Designing a minibinder against a bacterial DUF306 domain protein

Our target is a bacterial protein containing a DUF306 domain, and our sequence may cover just one domain of it. The site is a largely hydrophobic stretch of beta sheet, bordered by loops and a helical segment, with charged residues around its edges.

The target sequence is: MPRALVFSALVLGLGMVGCQKPSPIVGTWNTTASVKGITFKSVATFEADGTYQEVSTSQIPGAQLTATDMGTWKLEGDKLTCTLTDIVWTFSGTTSERQKAAQERFEKNKQKLLENANAKPTHPIKWNGSNEFTLTDDGVQQVYVKEK

We start from this 72-residue, four-helix minibinder: MEDPEELLRRLASEDLSREERRSIIRRLARAFREVGNGRKAGMLLFMIRALSGPSDAEVVDEAFREVFGSPS

In silico complex, binder last:
């Protein structure tokens, strides 16, 4: 029945948008991680439509990494899945020749870097109230604090 | 000198001999091999590439293989 199919599609579209409750992870979160003594400061944004972005910076003397990771998120119980669809990583503070060479190598290796980032995309989280969660990645804990 | 942050700082300086630079790259690779988070491991390797010159390309490529365990 063409009429019934049209009504069902419209109802599902409107109903899905209007009936869904926001996930508690929707918002912007700050975190700091130390990996082998190197500090990464990150801002993660989870949108209600399932899109995800994380901007990370790491400063060493005379140089800075800026990494923008983009993709989708899904939260199922206490398991957060972030699947990256694109990455844009840049390095600054050194000579422009080194920065250009690094950028060329990044573009050459981008798909491999993305595959490695997505190899284990799901991690357990633990809530501490509504404005903080701890993510565990390979035994390392990282605390996310909600931005005001 | 097993502090990876200090090794990265030294790699960023332009005062190193070729042999010393390549030694630092290998030591960084050994330290980063144990990083289980593929995203962070990739970022750390990108730092090594960004701080290295073209004459070190083969040592940096070897570091990539060691950290990510590229299959044969």
């Amino acid at each position: 029945m063409p009429r019934a199919l049209v009504f069902s599609a419209l109802v599902l579209g409107l109903g899905m948008v209007g009936c869904q409750k926001p996930s508690p992870i929707v918002g912007t979160w700050n975190t700091t991680a130390s990996v082998k003594g190197i500090t990464f400061k990150s801002v993660a944004t989870f949108e209600a439509d399932g899109t995800y972005q994380e901007v990370s910076t790491s400063q060493i003397p005379g140089a800075q990494l800026t990494a923008t990771d983009m993709g989708t998120w899904k939260l199922e119980g206490d398991k957060l899945t972030c699947t990256l669809t694109d990455i844009v990583w840049t390095f600054s503070g050194t000579t422009s020749e080194r920065q250009k060479a690094a950028q060329e190598r990044f573009e050459k290796n981008k798909q491999k870097l993305l595959e490695n980032a997505n190899a284990k995309p799901t991690h357990p989280i633990k809530w501490n109230g509504s404005n903080e969660f701890t993510l565990t990645d390979d035994g390392v804990q990282q605390v996310y604090v909600k931005e005001k | 000198m097993e502090d990876p942050e200090e090794l990265l700082r030294r790699l960023a300086s332009e005062d190193l001999s070729r042999e010393e630079r390549r030694s630092i790259i290998r030591r960084l690779a050994r330290a980063f091999r144990e990083v289980g988070n593929g995203r962070k491991a990739g970022m750390l390797l990108f730092m090594i590439r960004a701080l290295s010159g073209p004459s070190d390309a083969e040592v940096v490529d070897e570091a990539f293989r060691e950290v990510f365990g590229s299959p044969s």

Every structure and every effect on binding that we discuss is computed, and none has been measured.

In the starting model, the binder's third helix lies across the site, placing Met43, Leu44, Phe46 and Met47 against target residues that include Ile38, Phe40, Leu65, Trp89 and Phe91. Its first helix reaches the target's Ile38 and Ile60, and its fourth meets the target's helical segment. Each trial mutates the current lead, initially this design, and is judged against it.

Trial 1. We change phenylalanine 32 to aspartate, glycine 38 to tyrosine and methionine 47 to leucine, and the result is a large predicted loss. The binder's Phe32, in the second helix, rests against target Lys36, whereas aspartate finds no steady partner. The new tyrosine only grazes the target. Leucine at 47 keeps target Ile38 and Leu65 but trades Phe40 and Phe91 for Ile60 and Ala63, and the whole binder shifts. Extra bulk in place of glycine or a branched chain in place of methionine could each upset the fit, but we cannot separate their effects.

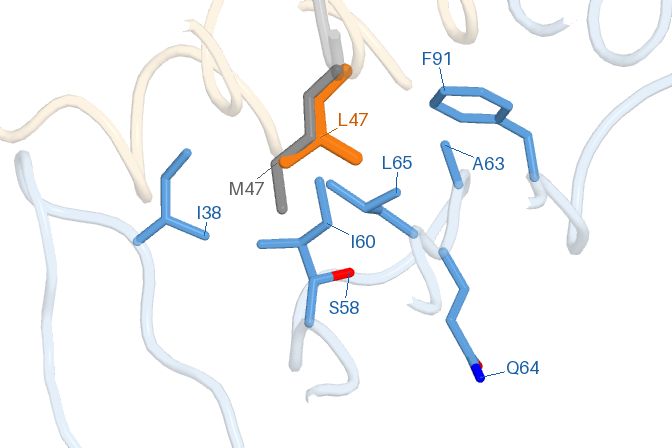
Methionine 47 to leucine near target Ile38, Ile60, Leu65 and Phe91, with the old side chain in gray, the new one in orange and target residues in blue. The close-ups each come from a single predicted structure, whose polar contacts are dashed; some don't hold up in repeat predictions, and the text doesn't count them.

Trial 2. Alanine 12 to glutamate, valine 35 to isoleucine and leucine 44 to tyrosine are together computed to be strongly unfavorable. In the lead, the binder's Ala12 lies at the fringe of the interface, its Val35 touches target Val35 and Lys36, and its Leu44 sits against target Ile38 and Phe40. The mutant cannot be placed on the target with confidence, so we have no new contacts to read. Crowding by the tyrosine is plausible, but it remains a guess.

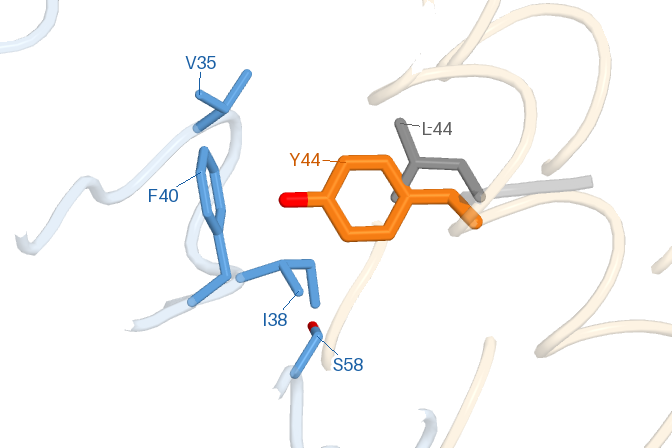
Leucine 44 to tyrosine, shown with target Val35, Ile38, Phe40 and Ser58.

Trial 3. Asparagine 37 to serine leaves predicted binding about where it was. This residue, in the loop before the binder's third helix, hydrogen bonds to target Asp137 and also packs against it. Serine gives up the packing but keeps the hydrogen bond, which suggests that a small polar group is enough here. We keep the asparagine.

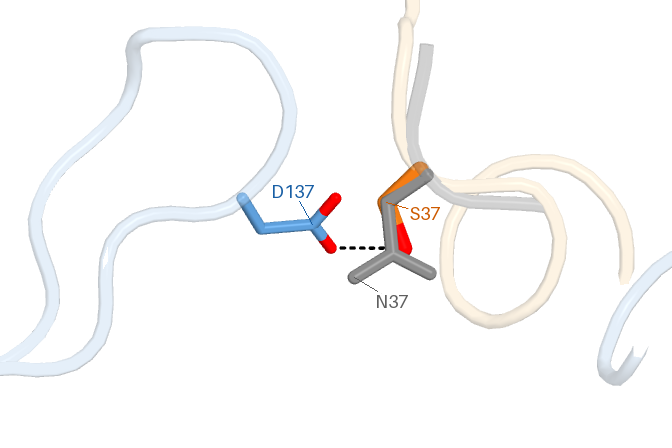
Asparagine 37 to serine beside target Asp137.

Trial 4. Next door, we change glycine 36 to lysine, and the mutant outperforms the current lead in silico. Glycine hardly reaches target Asp138, while lysine lies against it. Nearby, the binder's Lys40 gains a salt bridge to target Asp137 and a hydrogen bond to Gln142, though it leaves Phe40, and the binder's Arg39 loses a hydrogen bond to target Tyr52. A long, positive side chain probably suits this acidic edge, even though the new lysine forms no salt bridge itself. We carry it forward.

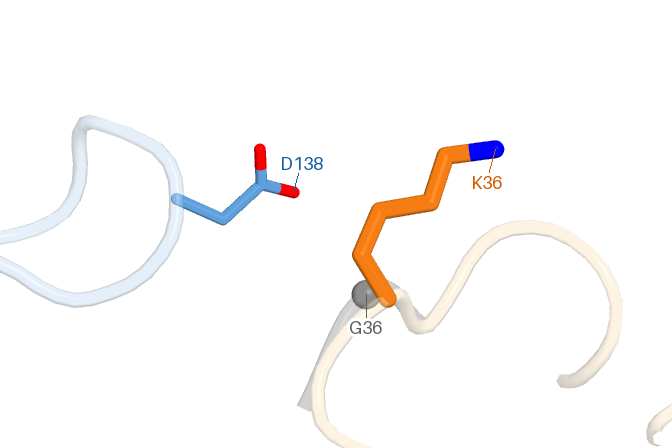
Glycine 36 to lysine beside target Asp138.

Trial 5. With leucine 8 to tyrosine, serine 17 to proline and proline 71 to aspartate, the design is expected to be a weaker binder. In the first helix, tyrosine keeps leucine's contact with target Ile38 and adds Ile60. Position 17 stays clear of the target either way. Near the binder's tail, Pro71 leans on target Lys112, which aspartate only brushes despite its opposite charge. The binder's Phe46 also slides from target Leu65 and Thr90 toward Arg105 and Leu113. The lost packing may matter, but we cannot assign the cost to one mutation.

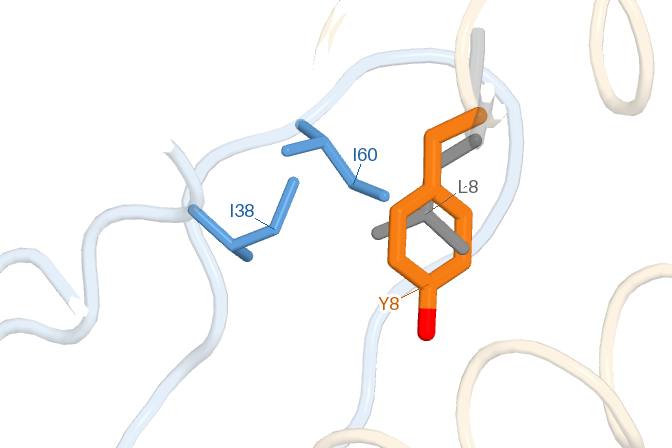
Leucine 8 to tyrosine with target Ile38 and Ile60.

Trial 6. Arginine 49 to valine is computed to be unfavorable. You might expect otherwise, because this third-helix arginine sits close to the like charge of target Arg105. Valine removes that pairing, keeps the packing on target Ala102 and Arg105, and adds Phe106. However, the binder's Met43 loses target Leu65 and Ala67, and its Phe46 loses Thr90. Perhaps the short, branched valine, which is also a poorer helix former, changes how the helix sits on the sheet.

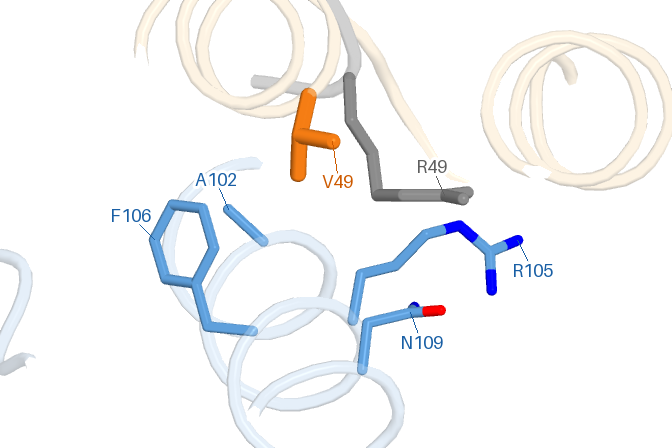
Arginine 49 to valine with target Ala102, Arg105, Phe106 and Asn109.

Trial 7. Changing lysine 40 to tyrosine makes no appreciable difference in silico. Near the start of the third helix, the lysine touches target Val35, forms a salt bridge with Asp137 and hydrogen bonds to Gln142. Tyrosine gives up the salt bridge, keeps the other interactions and extends its packing to target Ala33 and Phe40. This looks like an even exchange of charge pairing for hydrophobic contact, and the lead stays as it is.

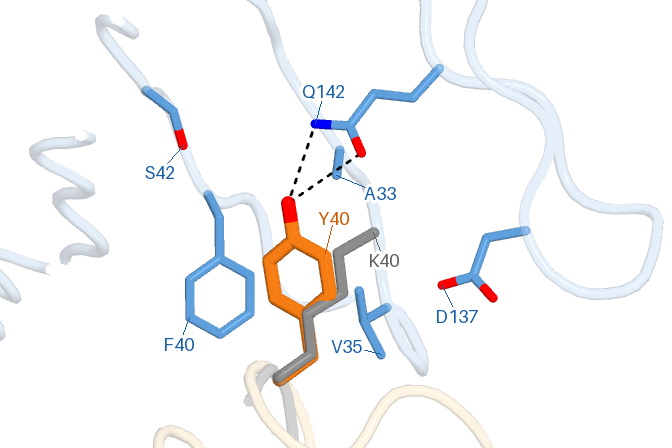
Lysine 40 to tyrosine among target Ala33, Val35, Phe40, Asp137 and Gln142.

Trial 8. Arginine 39 to lysine is computed to be roughly neutral. From the binder's third helix, either side chain forms salt bridges with target Glu54 and Asp69 and rests on Ala117. This acidic pair seems content with a positive charge on a long chain, whichever group carries it. The lead retains its arginine.

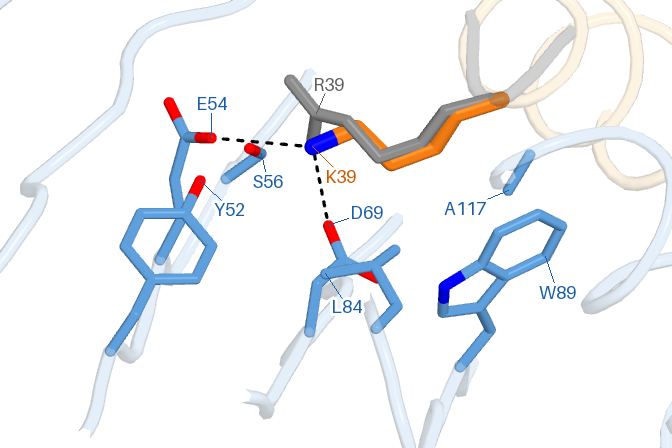
Arginine 39 to lysine with target Glu54, Asp69 and Ala117.

Trial 9. We combine alanine 31 to lysine, methionine 43 to isoleucine and phenylalanine 46 to tyrosine, for a predicted loss. Position 31 remains marginal to the interface, but the other two lie at its center. Isoleucine at 43 keeps target Phe40, Ala67 and Trp89 and loses Leu65. Tyrosine at 46 holds Trp89 and Phe106 but lets go of target Leu65, Thr90, Phe91 and Ala102. Thinner hydrophobic packing is a likely explanation, although we cannot say which mutation produces it.

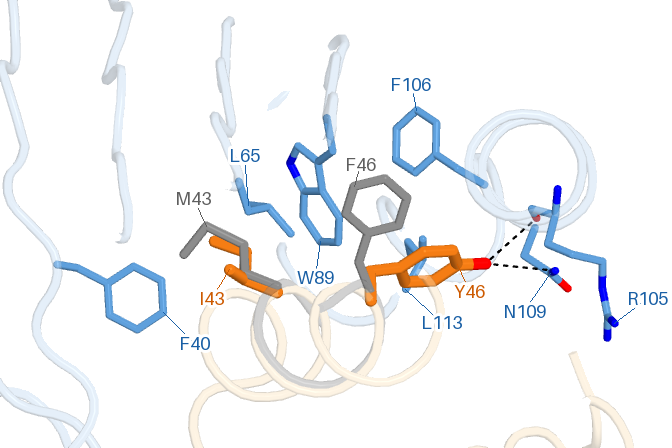
Phenylalanine 46 to tyrosine and methionine 43 to isoleucine with target Phe40, Leu65, Trp89 and Phe106.

Trial 10. Serine 23 to aspartate, lysine 40 to tyrosine and glycine 53 to lysine together give a predicted gain. Position 23, in the second helix, has no lasting target contact before or after. Tyr40 again exchanges the salt bridge to target Asp137 for packing on Ala33 and Phe40. Lys53, in the loop after the third helix, ends up near the like charge of target Arg98, which glycine only skims. The binder's Arg39 adds a hydrogen bond to target Ser56. Since the tyrosine alone was neutral, the benefit seems to need at least one of its companions, and the contacts do not show why. All three mutations enter the current lead.

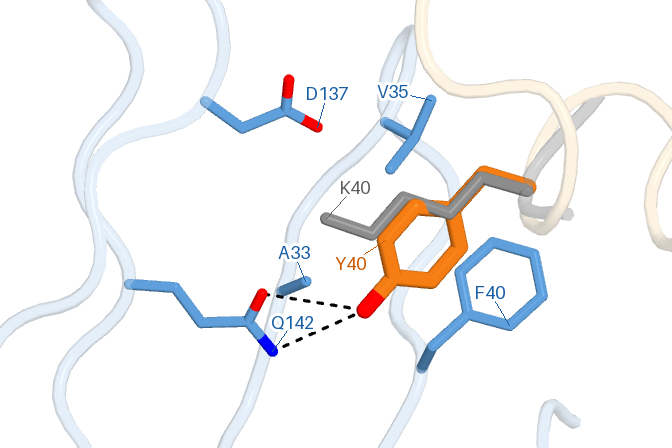
Lysine 40 to tyrosine with target Ala33, Val35, Phe40, Asp137 and Gln142.

Trial 11. With methionine 43 to aspartate, the design underperforms by a wide margin in silico. The binder's methionine nests among target Phe40, Leu65, Ala67 and Trp89. Aspartate still touches Phe40 and Leu65 and hydrogen bonds to Trp89, but no longer packs on the tryptophan or Ala67. Burying a carboxylate means stripping away its water, a cost that the hydrogen bond probably cannot repay in such a nonpolar pocket.

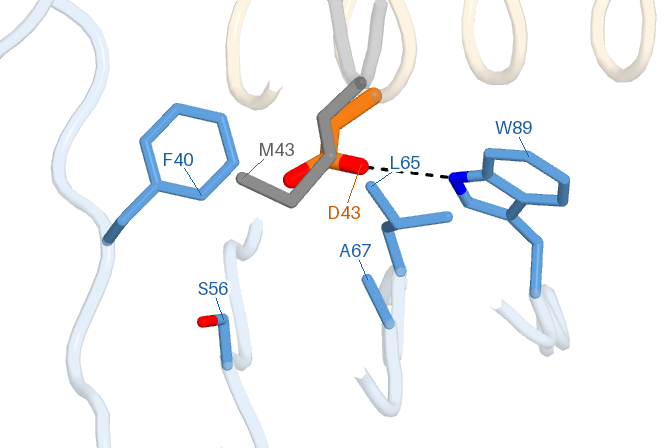
Methionine 43 to aspartate with target Phe40, Leu65, Ala67 and Trp89.

Trial 12. Leucine 8 to glycine brings a large predicted loss. Leucine connects the binder's first helix to target Ile38 and Ile60, while glycine makes only glancing contact with Ile60 and Pro61. The binder's Met47 also moves from target Ile38 to Ile60. We can infer that this hydrophobic patch needs a substantial side chain to cover it, and glycine may loosen the helix as well.

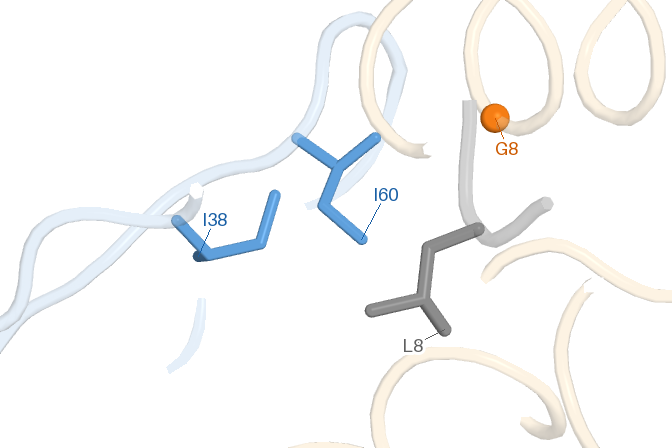
Leucine 8 to glycine with target Ile38 and Ile60.

Trial 13. Glutamate 5 to tyrosine, leucine 8 to tyrosine and glycine 42 to threonine leave the design about level with the current lead in silico. The binder's Tyr5 packs on target Ile38 and Pro61, where glutamate made little contact, and Tyr8 covers the same isoleucines as leucine. Thr42 settles against target Trp89 and Leu113. Meanwhile, the binder's Lys36 loses target Asp138, and its Arg39 loses packing on Glu54 and Asp69. Gains and losses may cancel, and we adopt none of these mutations.

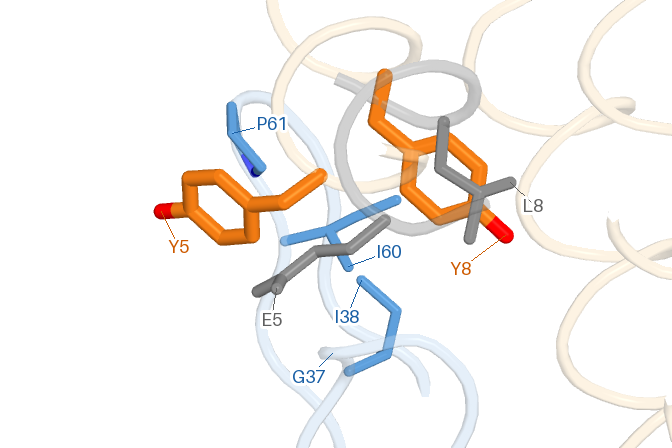
Leucine 8 to tyrosine and glutamate 5 to tyrosine with target Ile38, Ile60 and Pro61.

Trial 14. After valine 35 to phenylalanine, methionine 43 to leucine and aspartate 61 to serine, we expect a much weaker binder. The binder's Phe35 keeps valine's partners and adds target Val140, while the adjoining loop changes its contacts and the binder's Lys36 leaves target Asp138. Leucine at 43 no longer reaches target Ala67. In the fourth helix, serine reduces the salt bridge with target Arg105 to a hydrogen bond. Any of these could contribute, so we cannot single out the leucine.

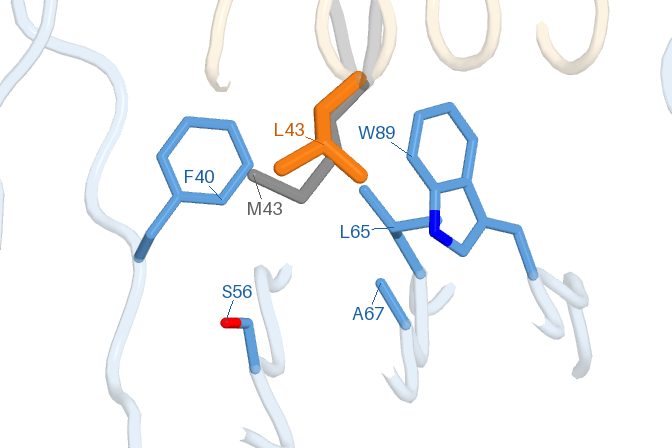
Methionine 43 to leucine with target Phe40, Leu65, Ala67 and Trp89.

Trial 15. Glutamate 5 to tyrosine, now on its own, is computed to have little effect. The glutamate only skims the target loop around Gly37, whereas tyrosine rests on target Pro61. At the same time, the binder's Leu8 loses target Ile60, and its Arg39 loses some packing. An added contact at this rim apparently brings no net benefit, so the glutamate stays.

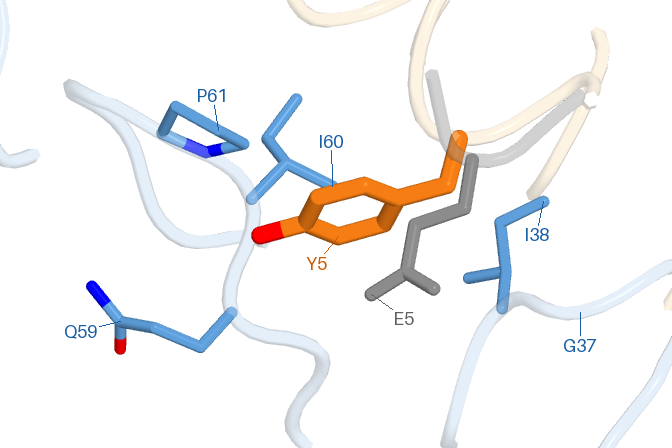
Glutamate 5 to tyrosine near target Gly37, Ile38, Ile60 and Pro61.

Trial 16. Alanine 31 to leucine yields neither a predicted gain nor a loss. Both side chains, on the binder's second helix, make only slight contact with target Lys36, and nothing else at the interface changes. The larger residue seems to have little within reach, and the lead is unchanged.

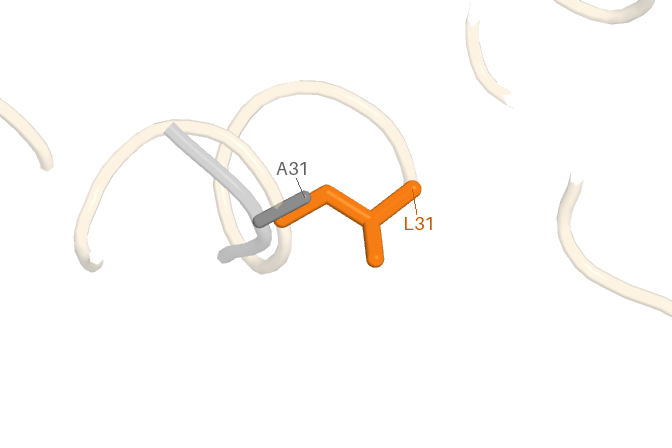
Alanine 31 to leucine, with no target residue close enough to be drawn.

Trial 17. We change leucine 8 to tyrosine, phenylalanine 46 to tyrosine and serine 72 to leucine, and predicted binding stays about the same. Tyr8 again covers target Ile38 and Ile60. Tyr46 keeps target Trp89, Phe91 and Phe106, gives up Leu65, Thr90 and Ala102, and gains contacts with Leu113 and Arg105, including a hydrogen bond to the arginine's backbone. The binder's last residue, previously free of the target, now packs on Asn109, Lys112 and Leu113. Tyrosine can therefore be accommodated at 46, though the new tail contacts might be masking a cost. We keep the current lead.

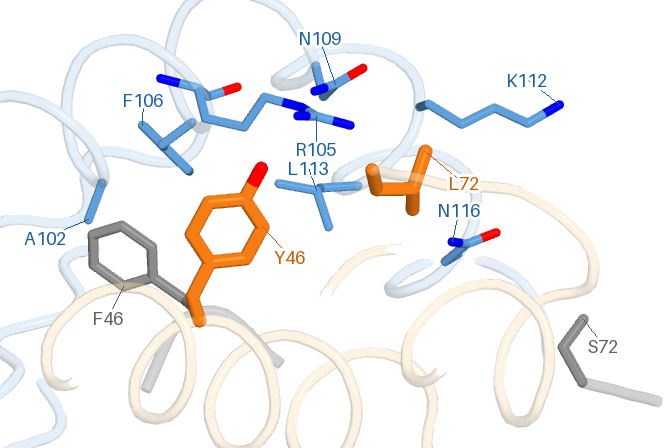
Phenylalanine 46 to tyrosine and serine 72 to leucine with target Arg105, Phe106, Asn109, Lys112 and Leu113.

The best design overall is the one from trial 10. It carries serine 23 to aspartate, glycine 36 to lysine, lysine 40 to tyrosine and glycine 53 to lysine. Its interface is modelled with confidence, and it is expected to be a stronger binder than our starting design.

Its sequence is: MEDPEELLRRLASEDLSREERRDIIRRLARAFREVKNGRYAGMLLFMIRALSKPSDAEVVDEAFREVFGSPS

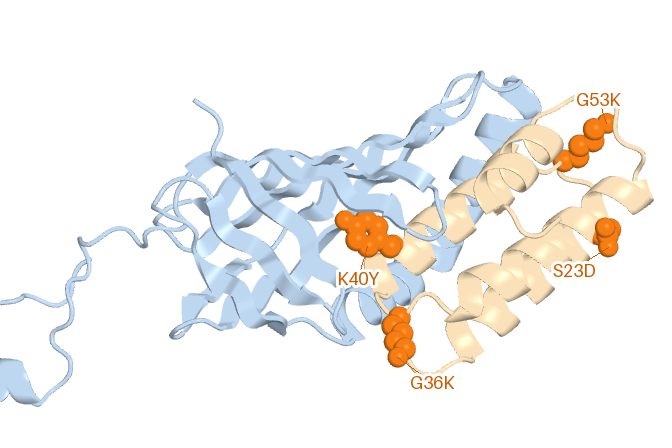
The whole final complex, with the target in pale blue, the binder in pale orange and the side chains that differ from the start as orange spheres.

So what does this target want from a binder? The predictions favor a hydrophobic helix face, here Met43, Leu44, Phe46, Met47 and Leu51, laid over the target's Ile38, Phe40, Leu65, Trp89 and Phe91. Methionine is the best-supported choice at binder position 43, although its hydrophobic replacements were only tried alongside other mutations. Position 46 suits an aromatic ring. Position 8 calls for a sizeable side chain against target Ile38 and Ile60, with leucine serving well and tyrosine tolerated in some combinations.

Around that core, the predictions favor lysine at binder position 36 beside target Asp138, a hydrogen-bonding residue at 37 for Asp137, and arginine or lysine at 39 for Glu54 and Asp69. Position 40 accepts lysine or tyrosine, both of which reach target Gln142. The models argue against an acid at 43, glycine at 8 and valine in place of Arg49, and they show little reward for adding hydrophobic bulk at the outlying positions 5 and 31.